# Mutating a nanobody against a YbaB/EbfC family protein

The target is a YbaB/EbfC DNA-binding family protein from Tomitella.

Target sequence: MADQGMTVESGDGMAAAVESAWTQVERLRGCAEQMRAAVGTGSSADGSVEAEVDGLGMPAALRLHEEVRALRGPELGARVVEAFAAASHDLARRHRAVQVELGLA

Starting nanobody, numbered sequentially along the chain: QVQLVETGGGLVQTGGSLRLSCKASGRTSDIKIMGWFRQAPGKERDFVAKIYWRGGRTTYADSVKGRFTISRDNASNMVYLLMNNLKPEDTAVYYCAAQEGPFSPFERPEDADYWGQGTQVTVSS

Backbone model:
Amino acid sequence: MADQGMTVESGDGMAAAVESAWTQVERLRGCAEQMRAAVGTGSSADGSVEAEVDGLGMPAALRLHEEVRALRGPELGARVVEAFAAASHDLARRHRAVQVELGLA
Amino acid sequence: QVQLVETGGGLVQTGGSLRLSCKASGRTSDIKIMGWFRQAPGKERDFVAKIYWRGGRTTYADSVKGRFTISRDNASNMVYLLMNNLKPEDTAVYYCAAQEGPFSPFERPEDADYWGQGTQVTVSS
């Protein structure tokens, strides 16, 4: 019936333990791969700046729409930071979803 | 707390037009994006259009570009979806939705913080 763990003394028991450990490693590898492939996206509050971050959270894209031409430098800077912060938050949500889907969260 | 109420749905022939309305009430000062999603029978809820409350920039799903127009009336807290040249594949329950933030793309259902109850649009052949 149930293995109490004290019977891991046969070659079959050792082989099963190794196979189980390998399966868990592959599941973790798959999760990491999907998380690295994910892209987080976000925008400033007015939609004038859009940003993307890659699966490692690094800046990957920045789109400035026509409305930014009326902004002074510090205002534009704030919009860019806001957009990347939103993109980072989106990436975190996507990472969480991958972990849940694969049974790791 | 924000309540969204849709009106304007109904039955229309192919090639016809409808205008949907969404009234936002409650603590609306924090709403940054409003828009529309739709759910056809047996399908997932899909993005249709959005409008940024500040600045008024709009974005549309590819399937409705050129046919649908989203607009707003700041004074009445209303958002509209004018649907022209309707096709049978536009048949769905249309949902008004809103986001306070963070300012994610607002193109997936999980990006919305508030939902209306939906209004049926049926386009007959």

Every structure and binding effect described here is a computational prediction, not a measurement.

## 1. R54N and R57G

What happens when the starting nanobody, our first template, gives up two CDR2 arginines through R54N and R57G? It comes out behind in the prediction. In the template, R54 rests against target D46, near the like-charged target R79, while R57 lies against target G47 and H65. The variant has no reliable pose, and neither mutation can be blamed alone. Both are dropped.

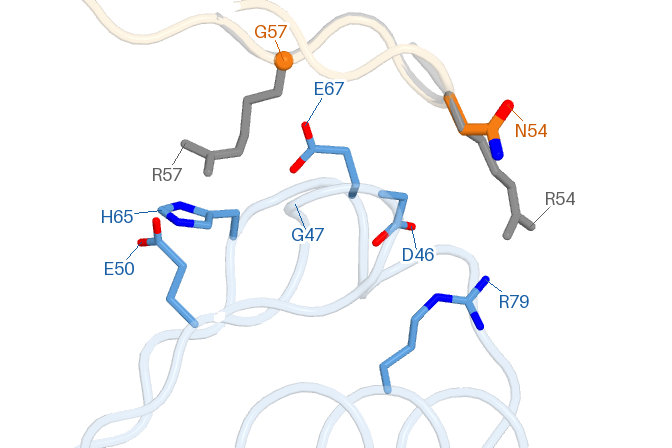
R54N and R57G, overlaid on the earlier pose near target D46, G47, H65 and R79, with old side chains gray, new ones orange and target residues blue. The close-ups each come from a single predicted structure, whose polar contacts are dashed; the text follows the consensus of the predictions, so the two can differ.

## 2. Y52H

Can a smaller ring serve in CDR2, as in Y52H? The modelled interaction gets weaker. Binder Y52 hydrogen-bonds to target S43 and leans on the target loop at D46 and G47. Histidine may lack the reach to do both, though the variant's placement is too uncertain to tell.

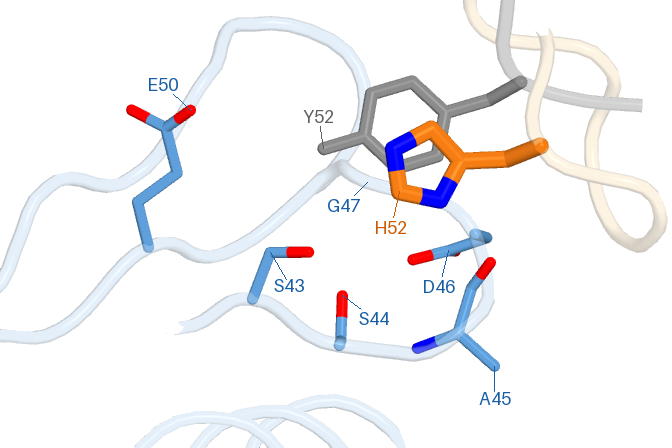
Y52H beside target S43, D46 and G47.

## 3. P105S

Does freeing the CDR3 backbone with P105S matter? The prediction is essentially level, so the template stays. Serine only grazes target T41, where proline sat snugly. New contacts elsewhere may compensate: binder Y52, S104 and R108 settle against target S43, D90 and R94, respectively.

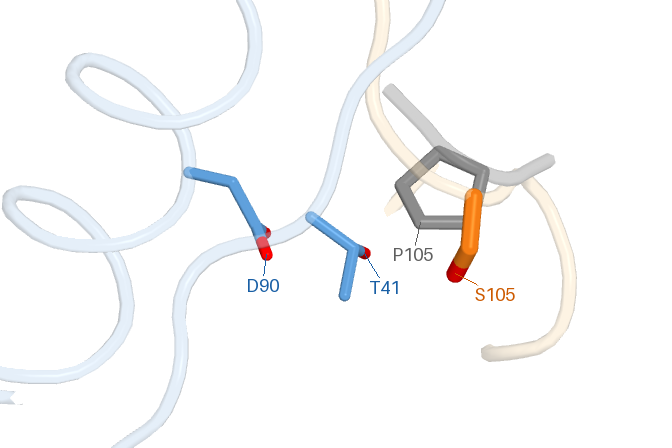
P105S with target T41 and D90.

## 4. R54I and P105Y

How does the nanobody fare with R54I and P105Y together? It comes out ahead in the prediction and becomes the template. I54 keeps the contact with target D46 while removing a positive charge near target R79. Where proline met only target T41, Y105 spreads across the strand residues T41, G42, E50 and E52, hydrogen-bonding to E52 and the backbone of A51. Binder R108 also comes to rest on target R94. Less repulsion and broader contact are both plausible causes, and this trial cannot separate them.

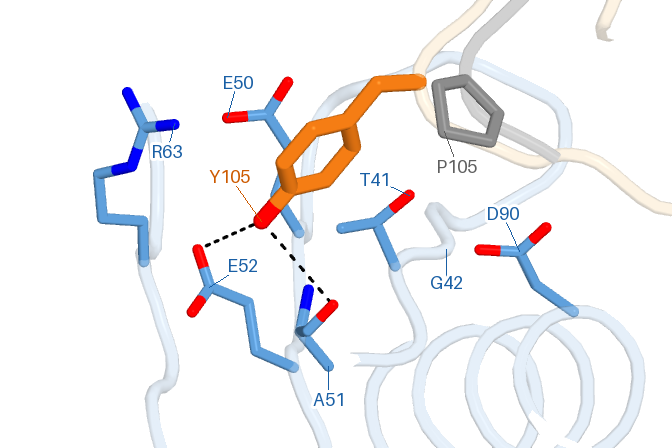
P105Y with target T41, G42, E50, A51 and E52.

## 5. S104R

What does a long, positive side chain do in CDR3, with S104R? The modelled interaction gets much weaker, and no dependable pose emerges. Binder S104 only brushes target T41, G42, S43 and D90. Arginine could in principle pair with D90, but there may be too little room for it.

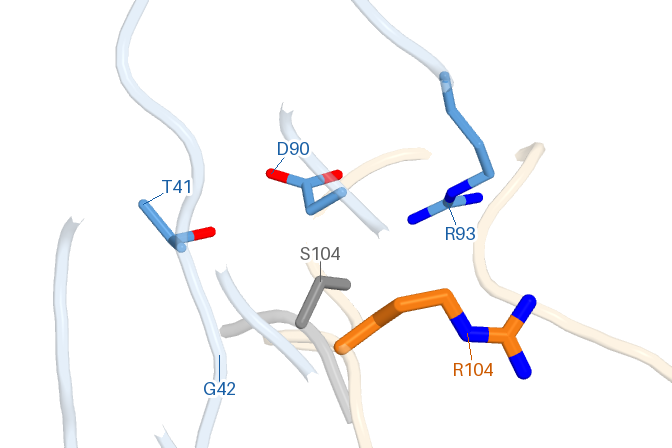
S104R near target T41, G42, D90 and R93.

## 6. S104D

And the opposite charge, S104D? This also falls far behind in the prediction, again without a trustworthy pose. Aspartate would bring a negative charge near target D90. Since both charges do badly, the site probably prefers something small and neutral.

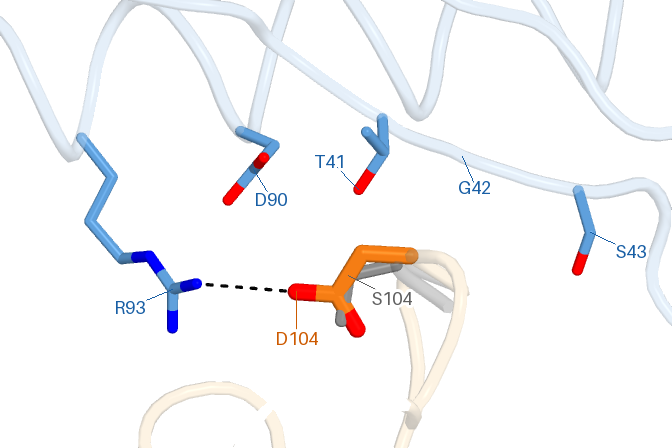
S104D near target S43, D90 and R93.

## 7. K32Y

Does K32Y, in CDR1, make a difference? It is expected to help, and it joins the template. Neither lysine nor tyrosine holds a lasting contact with the target, so direct contacts do not explain the gain.

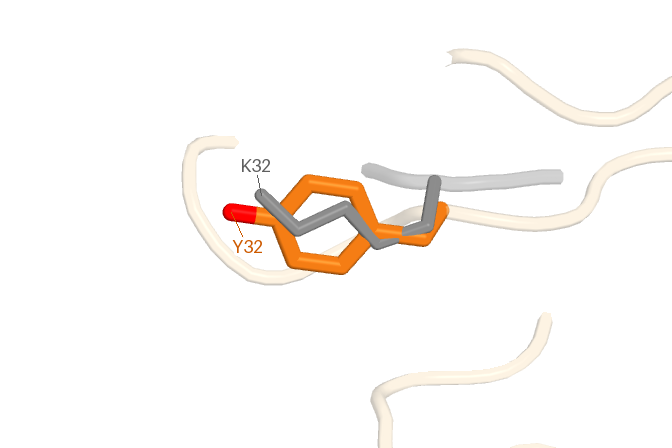
K32Y, with no target residue close enough to draw.

## 8. Y105L

What if Y105L swaps the aromatic ring for a branched hydrocarbon? The variant comes out behind in the prediction. Leucine still touches target T41, G42 and E50, but loses the contact with E52 and the hydrogen bonds that this template's Y105 makes to target T41, A51, E52 and R63. Hydrophobic contact alone seems a poor match for these polar strands.

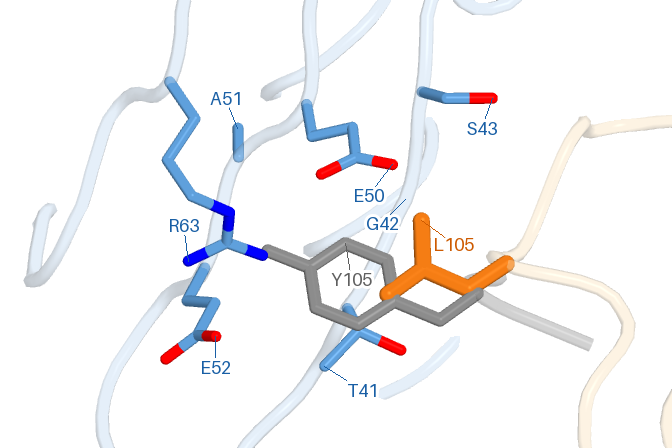
Y105L with target T41, E50, E52 and R63.

## 9. R108S

Binder R108 sits near the like-charged target R94, so what does R108S do? The modelled interaction weakens. Arginine also lies against R94, whereas serine makes no stable contact. Elsewhere, binder P102 loses target A86, F103 picks it up, and Y32 meets target A45. The long side chain's contact may be worth more than its charge costs.

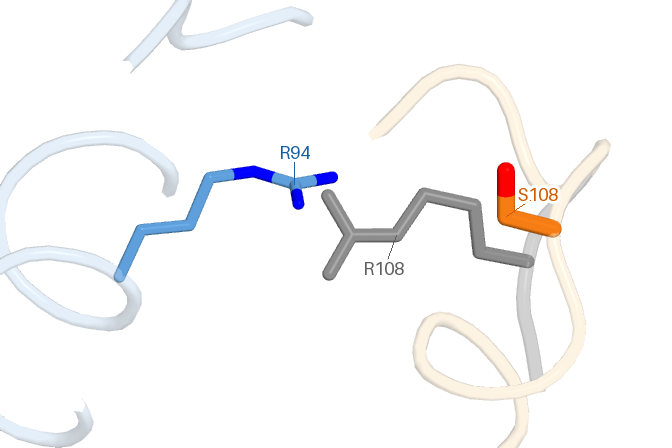
R108S beside target R94.

## 10. Y105D

How does a short acidic residue fare, with Y105D? It is expected to hurt badly. Tyrosine's broad contact and hydrogen bonds give way to a faint touch on target T41. Aspartate probably cannot span the strands, and target E50 and E52 may repel it.

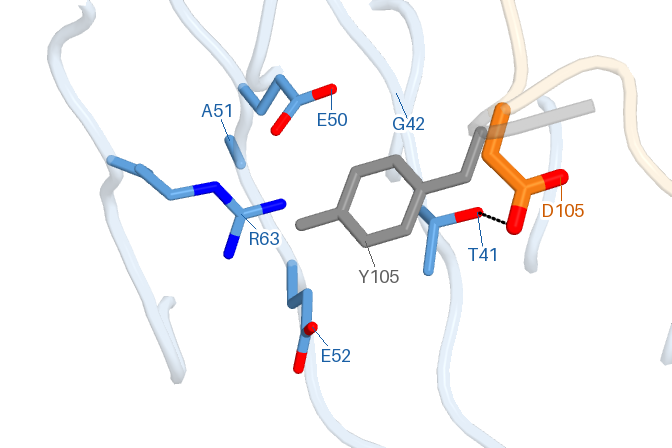
Y105D with target T41, E50 and E52.

## 11. Y52I

What comes of making position 52 aliphatic through Y52I? The design drops far behind in the prediction and cannot be placed with confidence. Isoleucine has no hydroxyl to offer target S43 and no ring to lay against D46 and G47. Together with Y52H, this suggests that the loop suits tyrosine's combination of length, flatness and a polar tip.

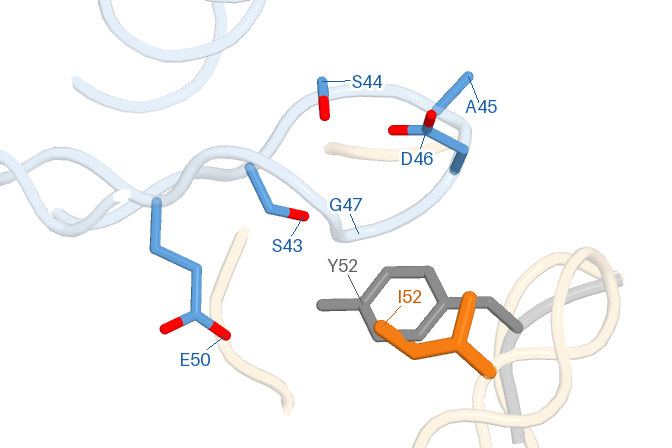
Y52I beside target S43, D46 and G47.

## 12. S104T

Does one extra methyl group, from S104T, change anything? The modelled interaction stays about the same, and the template keeps serine. In this setting either residue sits against target D90, and with threonine binder Y105 also nestles against target A51. That fits a preference for small, neutral side chains at 104.

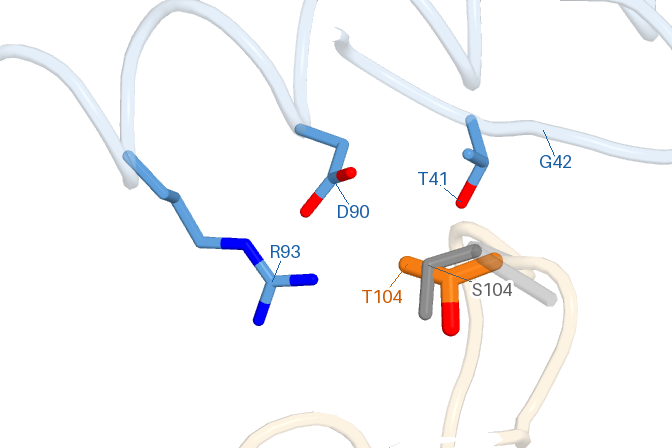
S104T near target T41, G42, D90 and R93.

## 13. P102R

What follows when P102R puts arginine opposite a target helix? The modelled interaction gets far weaker. Proline rests on target A86 and H89, whereas arginine moves to A45 and forms a salt bridge with E82. Other gains include a salt bridge from binder K50 to target E50. However, binder F103 loses its backbone hydrogen bond with target S43 and its contact with A45, and binder D111 loses its salt bridge with target R93. The new charge pairs apparently cannot repay that disruption.

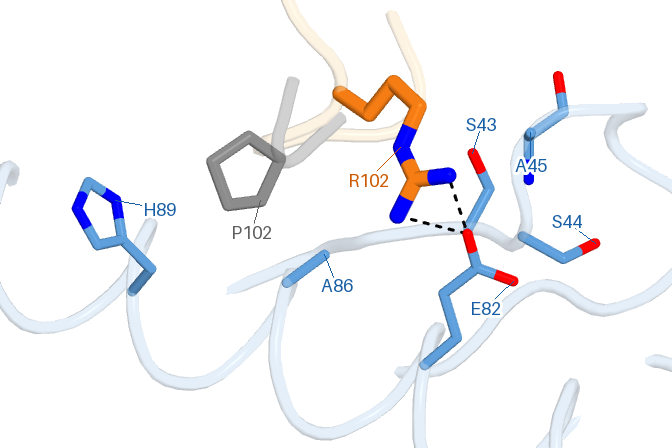
P102R with target A45, E82, A86 and H89.

## 14. P102G

What about removing that side chain altogether, with P102G? This too is expected to hurt greatly, and the pose becomes uncertain. Glycine offers no side chain to target A86 and H89, and it loosens the backbone. Both substitutions suggest that proline supplies shape as well as contact.

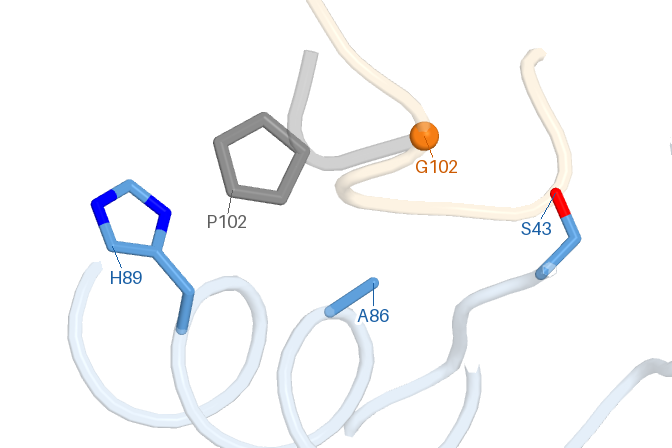
P102G near target S43, A86 and H89.

## 15. R57N and Y105F

How do R57N and Y105F perform as a pair? They land far behind in the prediction, with no reliable pose. The template's R57 lies along target G47 and H65, hydrogen-bonds to H65 and forms a salt bridge with E67. Asparagine is shorter and uncharged, while phenylalanine lacks the hydrogen-bonding hydroxyl of Y105. Either loss, or both, could be responsible.

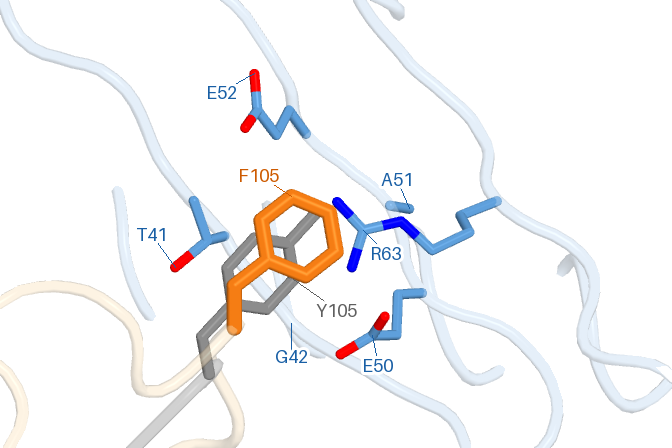
Y105F with target T41, A51, E52 and R63.

## 16. S104Y

What does an aromatic ring bring at 104, through S104Y? The modelled interaction weakens sharply. Serine's contact with target D90 is gone, and tyrosine merely skims S43 and A86. Binder R108 gains a hydrogen bond to target T41 and binder E110 a salt bridge with target R94, but Y105 loses its backbone hydrogen bond to T41, and binder E107 approaches the like-charged target E50. The added bulk probably forces CDR3 to sit differently.

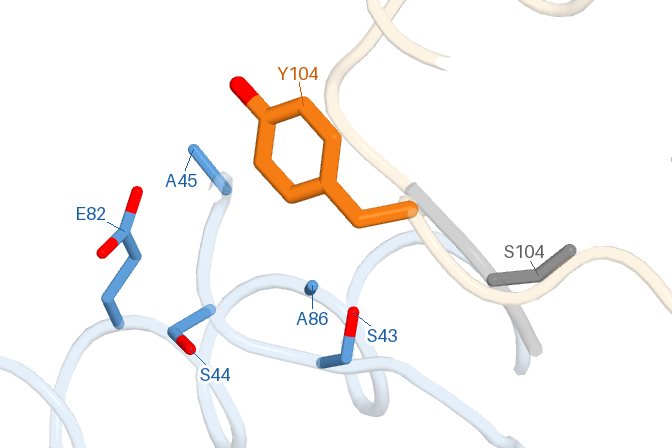
S104Y near target S43 and A86, with the old binder overlaid on the new pose.

## 17. I54F and Y105L

What happens when I54F accompanies Y105L? The pair comes out far behind in the prediction. F54 touches target D46 as isoleucine did, but L105 retains only target T41 and E50, and binder S104 parts from target D90. Y105L alone cost less on the same template, so I54F probably adds to the damage, although its own contact does not show why.

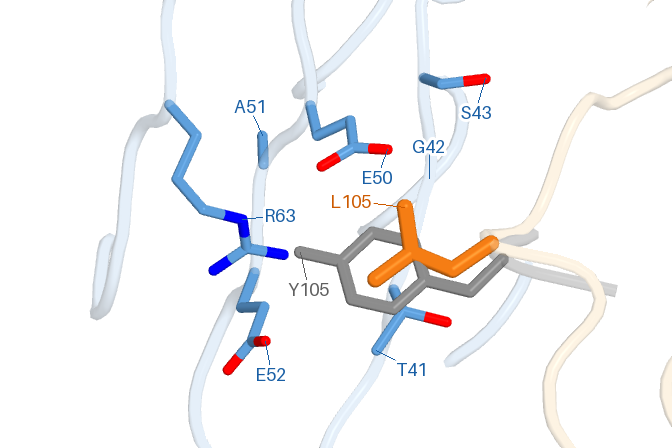
Y105L with target T41, G42, E50 and E52.

## 18. I31T

Does a smaller, more polar residue in CDR1, I31T, shift the balance? The modelled interaction gets stronger, and the mutation enters the template. Isoleucine has no persistent target contact and threonine only just reaches target A45, too little to explain the gain.

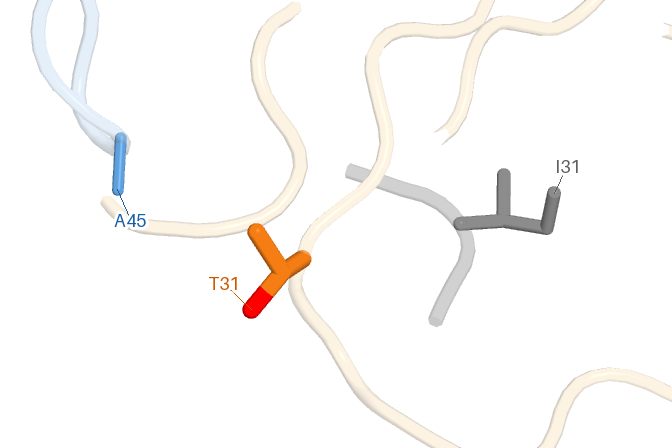
I31T near target A45, with the old binder overlaid on the new pose.

## 19. R57Q and Y105H

Can other polar residues stand in, with R57Q and Y105H? Together they are expected to hurt considerably, so the template stays. H105 covers the same target strand residues as tyrosine and hydrogen-bonds to T41, G42 and A51, though no longer to E52. Q57 loses the hydrogen bond to target H65 and the salt bridge with E67, leaving only glancing contacts. That points toward position 57, but neither mutation is tested alone.

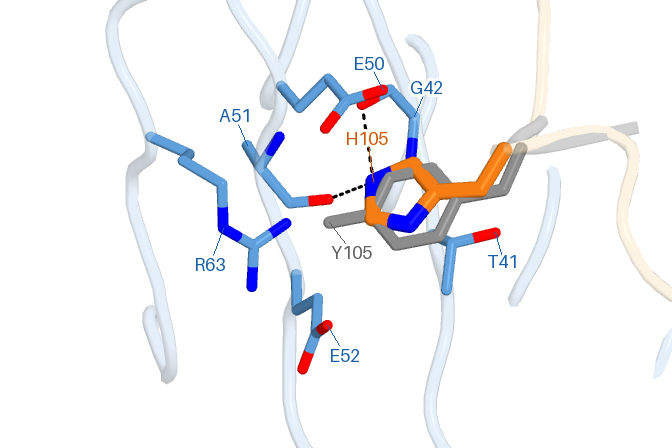
Y105H with target T41, G42, A51 and E52.

## The resulting design and what the target wants

The best design is the template from trial 18. It carries I31T, K32Y, R54I and P105Y, has a confidently modelled interface, and comes out far ahead of the start in the prediction.

Final sequence: QVQLVETGGGLVQTGGSLRLSCKASGRTSDTYIMGWFRQAPGKERDFVAKIYWIGGRTTYADSVKGRFTISRDNASNMVYLLMNNLKPEDTAVYYCAAQEGPFSYFERPEDADYWGQGTQVTVSS

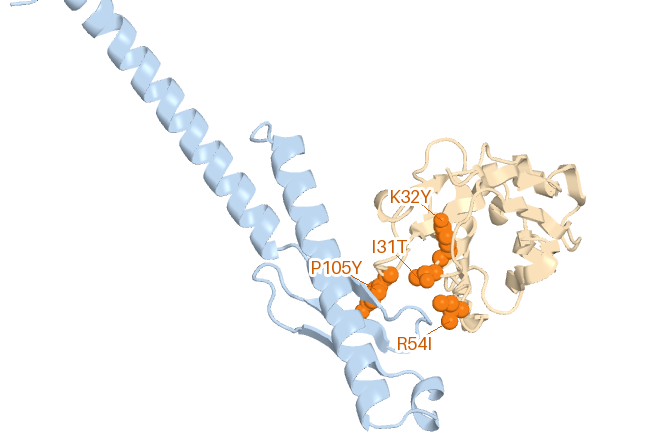
The whole final complex, with the target pale blue, the binder pale orange and the side chains that differ from the start as orange spheres.

The predictions favor a binder that holds the target's S43 to G47 stretch with both CDR2 and CDR3. In CDR2, that means tyrosine at 52, bonded to target S43, in preference to histidine or isoleucine. Isoleucine at 54 against target D46 and arginine at 57 reaching target H65 and E67 also appear suitable, although these positions change only in paired mutations.

In CDR3, the predictions favor proline at 102 against target A86 and H89, with the backbone of binder F103 still paired to target S43. Position 104 does best small and neutral, as serine or threonine. Tyrosine is the preferred residue at 105, where its ring spans the target strands and it hydrogen-bonds to A51 and E52. Binder R108 is worth keeping despite the nearby positive charge, and the unmutated E110 and D111 engage target R93. In CDR1, T31 and Y32 are favored for reasons the contacts leave open.

The changes to avoid, by these predictions, are bulk or charge at 104, leucine and especially aspartate at 105, and new salt bridges that come at the expense of CDR3's backbone hydrogen bonds.